# Side-chain edits in a minibinder against a DUF5655 domain protein

## The starting interface

The target was a DUF5655 domain-containing protein from Candidatus Marsarchaeota group 1, and the binder was an 82-residue helical miniprotein. All structures and binding effects described here were predicted computationally rather than measured.

Target sequence: MSVVFDRLPEEKKKLVSQIRAAIMELDKDILEQVRPHRIVYSKGFAMRDFAELVLERGKVVLRTLSRNYTKTIEIRSAEDIEKALQEAKSALLFV

Starting binder: NLPEEVFEKVKKIAGLDSDKLYEEIGKILKGVPPKDLEKSYEYFEKKRDEVSAIAGQSEEAFQLDEALNATVTLLSDALNSQ

In silico complex, binder last:
């Protein structure tokens, strides 16, 4: 887990682990790259990033990139994970 | 005014790829004293929200939105490290 996420309360660390696993299940070619300040997702090394996980003042946030726009989803619960996955699926189609 | 000076620097590097963008914003933010981090976060959170509302209208707005998101993220991380 990235250094930024290591300081989270255990409940939020569990949510981060859950959303990370769920994103990797979307497609066999997804690459996860852990950076000091975020976790980044792409389809293969040559493709643009389609999603990233970050913290904003203790909030776990998934940002998705789709063509020329960004969507932001705060992950507070398992219900938010499902919403975030639908947005990530959409972004994956349009990288 | 320090946040506006930082914003002008961020605008000049909007459009870089994601990894390079985070790297360059990190360098810019080293110029922000710890005592100014909270006000800078508030300034950039507001700027990001304003630009995000129009990010779909042009490539320039989308690129600036990406840069502002990175700025907010890095400021949040700096505040968390205090």
């Amino acid at each position: 887990m990235s250094v930024v996420f290591d300081r989270l309360p255990e409940e939020k660390k569990k949510l981060v682990s859950q959303i990370r696993a769920a994103i990797m299940e979307l497609d066999k070619d997804i690459l996860e790259q852990v950076r000091p300040h975020r976790i980044v997702y792409s389809k293969g090394f040559a493709m643009r990033d389609f999603a990233e996980l970050v913290l904003e003042r203790g909030k776990v946030v998934l940002r998705t990139l789709s063509r020329n726009y960004t969507k932001t989803i705060e992950i507070r619960s398992a219900e938010d994970i499902e919403k975030a996955l639908q947005e990530a699926k959409s972004a994956l189609l349009f990288v | 005014n320090l946040p506006e000076e930082v914003f002008e620097k961020v605008k000049k590097i909007a459009g870089l790829d994601s990894d390079k963008l985070y790297e360059e914003i990190g360098k810019i933010l080293k110029g922000v004293p710890p005592k100014d981090l909270e006000k800078s976060y508030e300034y950039f959170e507001k700027k990001r929200d304003e630009v995000s509302a129009i990010a779909g209208q042009s490539e320039e707005a989308f690129q600036l939105d990406e840069a502002l998101n990175a700025t907010v993220t890095l400021l949040s991380d700096a505040l968390n490290s205090q």

The binder sat against the target's strands and adjoining loops, an arginine-rich surface. On binder helix 2, Ser18, Asp19 and Tyr22 engaged target Arg35, Arg38 and Glu52. On helix 3, Glu38 and Tyr41 met target Arg57, while Arg48 paired with target Glu56. Helix 4 ran across the site, touching target His37, Val54, Glu56, Arg57, Arg63 and Leu65. Each new design was made from the running best and compared with it.

## Helices 3 and 4 against the target's strands

Swapping in Thr73Ile was predicted to leave a much weaker binder. Thr73, on helix 4, had packed against target Val54 and hydrogen-bonded to target Arg63, whereas the variant had no reliable placement. Isoleucine keeps the branched shape but adds bulk and lacks the hydroxyl, which may suit this partly polar site poorly.

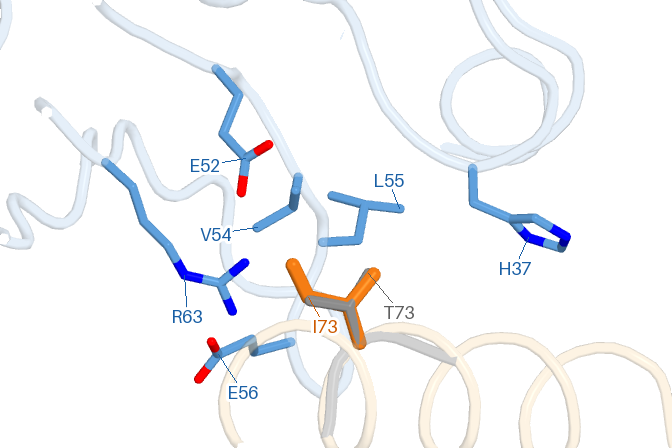
Thr73Ile overlaid on the earlier pose near target Val54 and Arg63, with the old side chain gray, the new one orange and target residues blue. These views use one predicted model apiece and draw its polar contacts as dashes; a bond that most other predictions lack is treated as absent in the text.

The complex bearing Asn69Phe was predicted to be far looser than with the running best. Asn69, also on helix 4, had rested against target Arg63 with a backbone hydrogen bond to it. No dependable pose emerged, possibly because an aromatic ring was too large for the space.

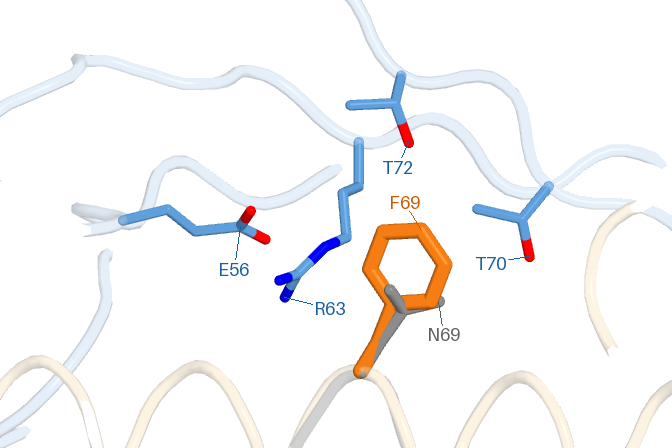
Asn69Phe overlaid on the earlier pose, with target Glu56, Arg63 and Thr70.

In essence, Ala55Val/Thr73Ile pushed predicted binding sharply downward. Ala55, on helix 3, had made no consistent target contact, and the variant could not be placed with confidence. Thr73Ile had been similarly costly alone, so the valine offered no evident rescue.

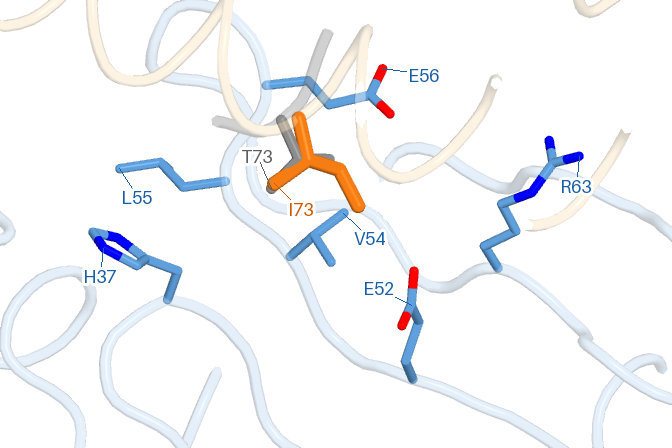
Thr73Ile with target His37, Val54 and Arg63.

The predicted consequence of Tyr41Phe was weakened binding. The helix 3 ring still lay against target Arg57 and now also touched target Glu56. However, binder Thr73 lost its hydrogen bond to target Arg63, and binder Glu45 came close to the like-charged target Glu56. Removing the hydroxyl may have shifted the interface unfavorably.

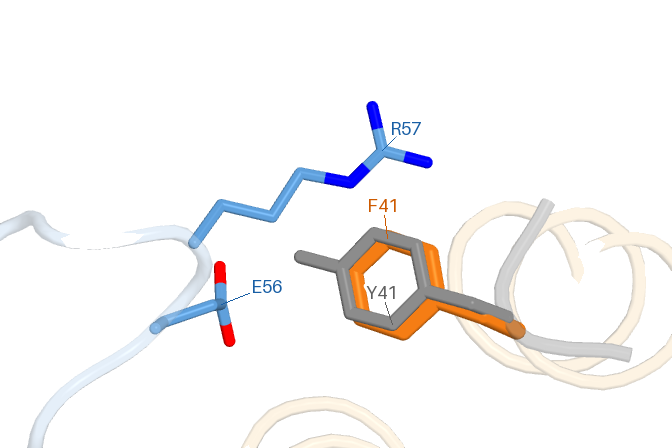
Tyr41Phe beside target Glu56 and Arg57.

## The Arg57 and Leu65 loops of the target

Introducing Glu38Gln/Thr73Ile gave a weaker predicted binder, in a different pose. Neutral Gln38 lost the salt bridge that the helix 3 glutamate had made with target Arg57. Ile73 packed against target Val54, Glu56 and Arg63 but lacked threonine's hydrogen bond. The added packing apparently did not repay the polar losses.

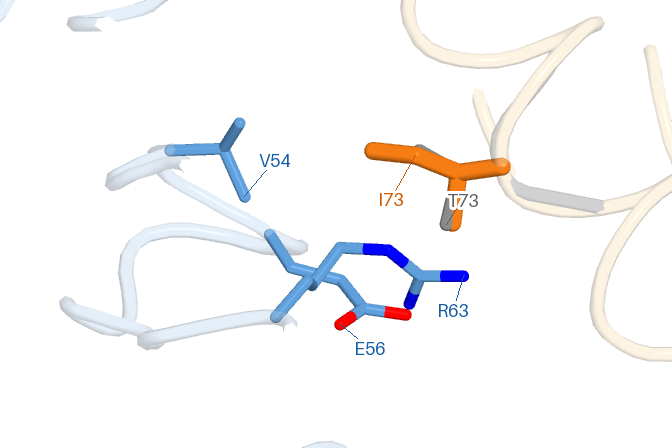
Thr73Ile with target Val54, Glu56 and Arg63, the old binder overlaid on the new pose.

With Glu38Val/Phe62Val, the modelled complex was much looser and its arrangement uncertain. Valine at 38 could not form a salt bridge with target Arg57. Valine at 62, on helix 4, offered less surface than the ring that had covered target Leu65. Either change could have been responsible.

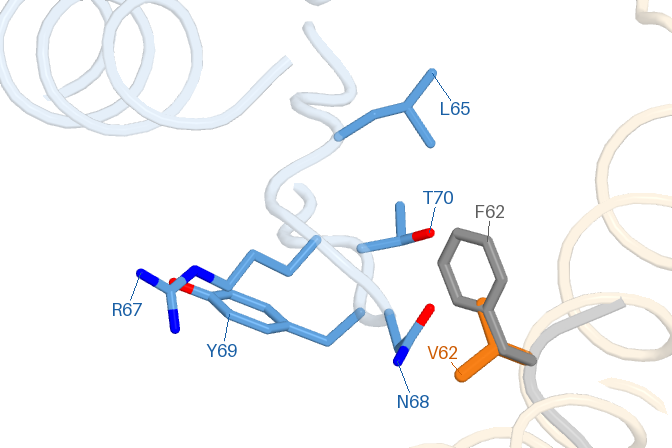
Phe62Val overlaid on the earlier pose, near target Leu65, Arg67 and Thr70.

Glu38Ala/Leu79Ile drove predicted binding far downward, leaving no trustworthy pose. Both binder residues had contacted target Arg57, the glutamate through charge and the helix 4 leucine through packing. Removing the acid while reshaping the leucine may have left that arginine poorly held.

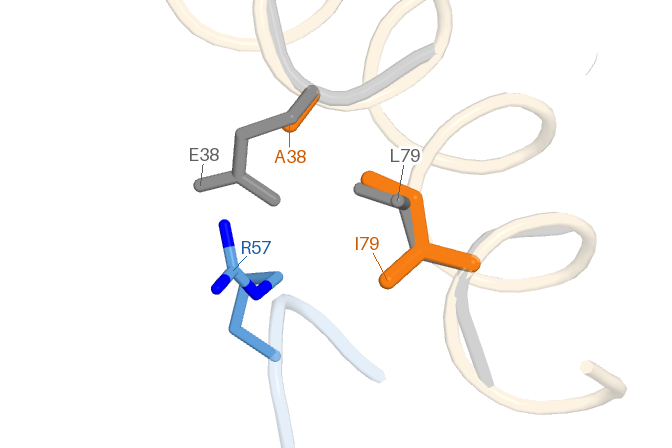
Leu79Ile and Glu38Ala overlaid on the earlier pose beside target Arg57.

The computed result of Glu38Ile/Phe62Met was greatly weakened binding, again without a reliable pose. The acid facing target Arg57 was gone, and a flexible chain replaced the ring against target Leu65. Every design lacking Glu38 fared worse, which suggested that its charge mattered, although it was never edited alone.

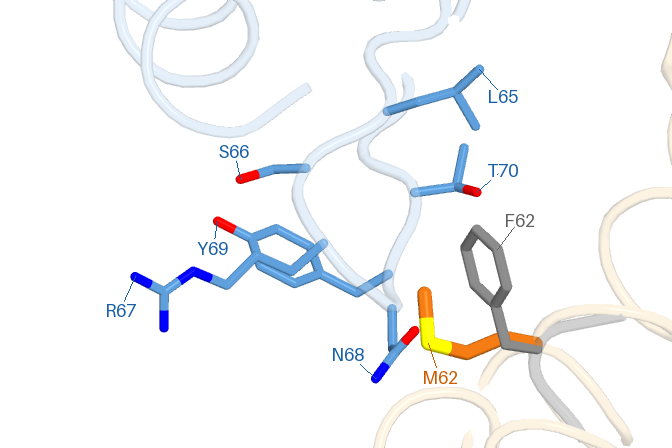
Phe62Met overlaid on the earlier pose, with target Leu65, Ser66, Arg67 and Thr70.

## Helix 2 and the target's Arg38

Swapping in Tyr22Gln was expected to leave a far weaker binder. Tyr22 had packed against target Arg38 and hydrogen-bonded to target Glu52, and the variant found no convincing placement. Glutamine can form hydrogen bonds but lacks tyrosine's reach and broad aromatic face, which probably suited the arginine.

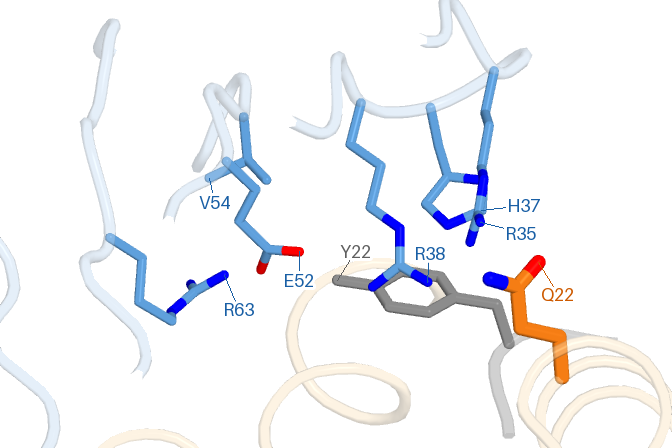
Tyr22Gln near target Arg38 and Glu52.

The complex carrying Ser18Asp/Ser76Ala was predicted to be much looser, with its geometry unresolved. Ser18 had hydrogen-bonded to target Arg38, while Ser76, on helix 4, had packed against target Glu56 and hydrogen-bonded to the target Arg57 backbone. An aspartate might have suited Arg38, but alanine lacks a hydroxyl, and the two effects could not be separated.

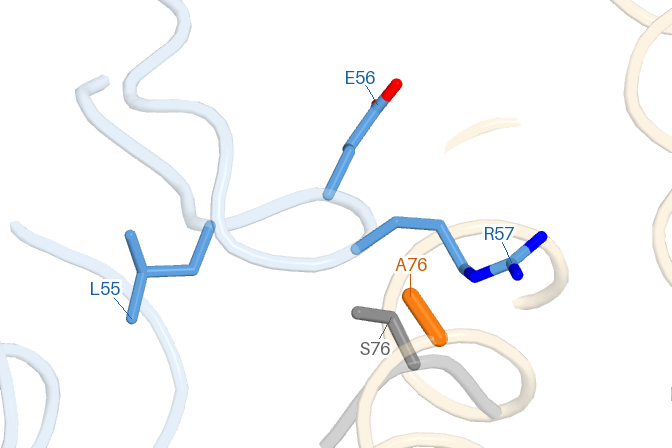
Ser76Ala with target Leu55, Glu56 and Arg57.

## Helix 3 and the middle of helix 4

Gly56Ser pushed predicted binding upward, and this design became the running best. Gly56, on helix 3, had grazed target Asn68, and the serine only brushed target Arg67, so the contacts did not explain the gain. Serine may have steadied the backbone, being less flexible than glycine.

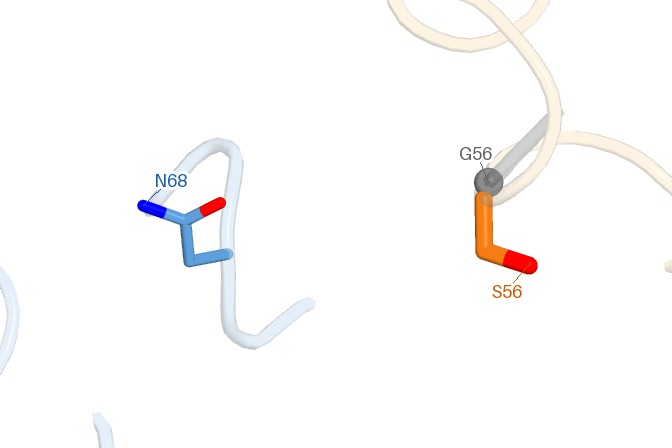
Gly56Ser near target Asn68.

The predicted consequence of Thr73Ile, now on the Ser56 background, was greatly weakened binding. The binder adopted a different pose, in which Ile73 packed against target Val54, Glu56 and Arg63 without the hydrogen bond to Arg63. This again suggested that a small polar residue fitted better than a larger hydrophobic one.

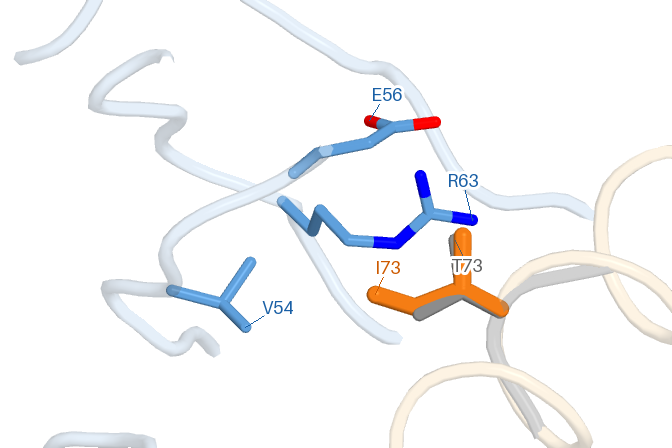
Thr73Ile among target Val54, Glu56 and Arg63, the old binder overlaid on the new pose.

Substituting Leu74Glu left a much weaker predicted binder that could not be positioned reliably. Leu74, on helix 4, had packed against target His37. Glutamate probably replaced a useful nonpolar contact with a charge that was costly to shield from water.

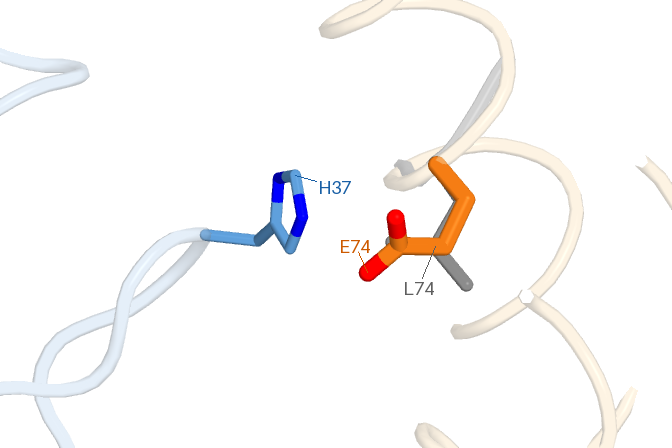
Leu74Glu overlaid on the earlier pose beside target His37.

## Helix 4 and the polar network around the target's Arg63

The complex bearing Asp65Phe/Asn80Asp was predicted to be far tighter, and both edits were carried forward with Ser56. Asp65 had made no persistent target contact, whereas Phe65 packed against target Thr70. Asn80 had only skimmed target Arg7, whereas Asp80 formed salt bridges with target Arg7 and Arg57. New packing and complementary charge were both plausible contributors, but neither edit was tested alone.

Other contacts rearranged as well. Binder Ser52 gained a hydrogen bond to target Thr70, and binder Asn69 traded its backbone bond to target Arg63 for side-chain bonds to target Glu52 and Arg63. Binder Asp19 lost its salt bridge with target Arg38, and binder Tyr22 its hydrogen bond to target Glu52.

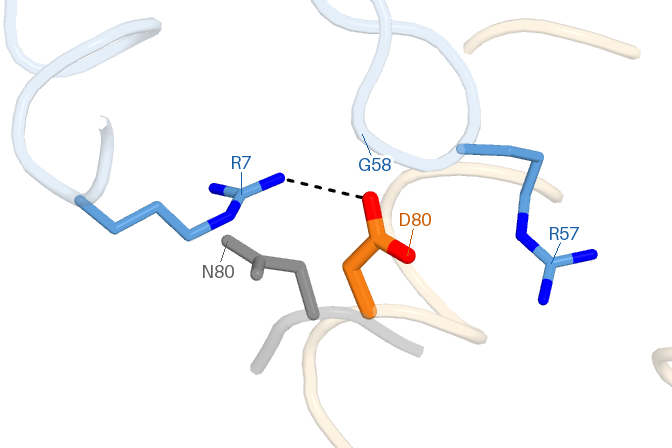
Asn80Asp with target Arg7, Arg57 and Gly58.

Arg48Glu/Asn69Asp sent predicted binding steeply downward, with no dependable pose. Arg48, on helix 3, had paired with target Glu56 despite lying near the like-charged target Arg63, and Asn69 had linked target Glu52 and Arg63. Both new acids might have attracted Arg63, but each also faced a target glutamate, so repulsion was a plausible cause.

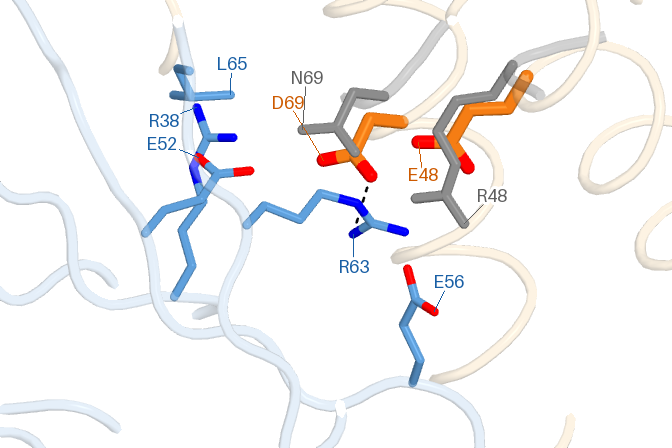
Asn69Asp and Arg48Glu with target Glu52, Glu56 and Arg63.

The computed effect of Asp19Trp/Asn69Lys was much weaker binding. Trp19, on helix 2, packed against target Arg35 and Pro36 in place of the salt bridge to Arg35. Lys69 lost asparagine's hydrogen bonds and only lightly touched target Glu52, Arg63, Thr64 and Leu65. Binder Ser18 gained a hydrogen bond to target Arg35 and binder Glu45 no longer crowded target Glu56, but binder Ser52 lost its bond to target Thr70. The polar losses apparently outweighed the gains.

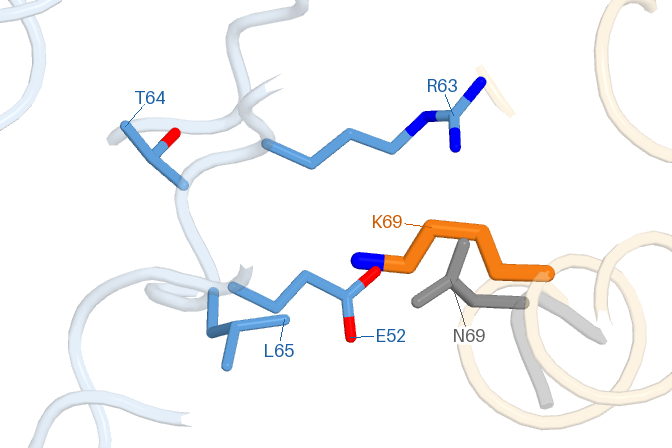
Asn69Lys with target Glu52, Arg63, Thr64 and Leu65.

## The resulting interface

The best design overall carried Gly56Ser/Asp65Phe/Asn80Asp. Its predicted binding was far better than that of the start, and its interface was modelled with confidence.

Final binder: NLPEEVFEKVKKIAGLDSDKLYEEIGKILKGVPPKDLEKSYEYFEKKRDEVSAIASQSEEAFQLFEALNATVTLLSDALDSQ

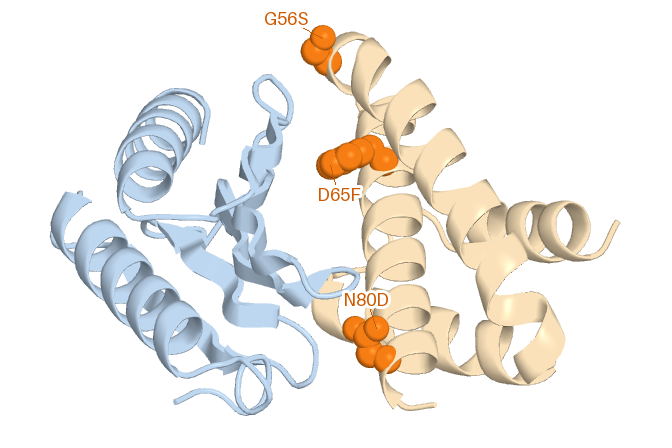
The whole final complex, with the target pale blue, the binder pale orange and the side chains that differ from the start as orange spheres.

The predictions favored acids facing the target's exposed arginines: binder Asp19 at Arg35, Glu38 at Arg57, Glu59 at Arg67, and Asp80 at Arg7 and Arg57. Where target acids lay nearby, they favored binder Arg48 opposite Glu56 and a neutral Asn69 between Glu52 and Arg63, since an amide can both donate and accept hydrogen bonds. Much of this evidence came from paired edits, and Glu59 was never varied.

Packing in the favored design came from binder Tyr22 on target Arg38, Tyr41 and Leu79 on Arg57, Phe62 along the Leu65 loop, Phe65 on Thr70, and Leu74 on His37. Small polar residues completed the interface, including binder Ser18, Ser52 and Ser76, along with Ser56, whose backbone hydrogen-bonded to target Arg67 in the final model. Threonine was preferred to isoleucine at 73, although it was not among the final model's steady contacts.

The predictions argued against replacing Tyr22 with glutamine, removing the Tyr41 hydroxyl, placing an acid at 74, or putting a bulky ring at 69. Less directly, they also disfavored charged residues at 69, an acid at 48, and loss of the acid at 38.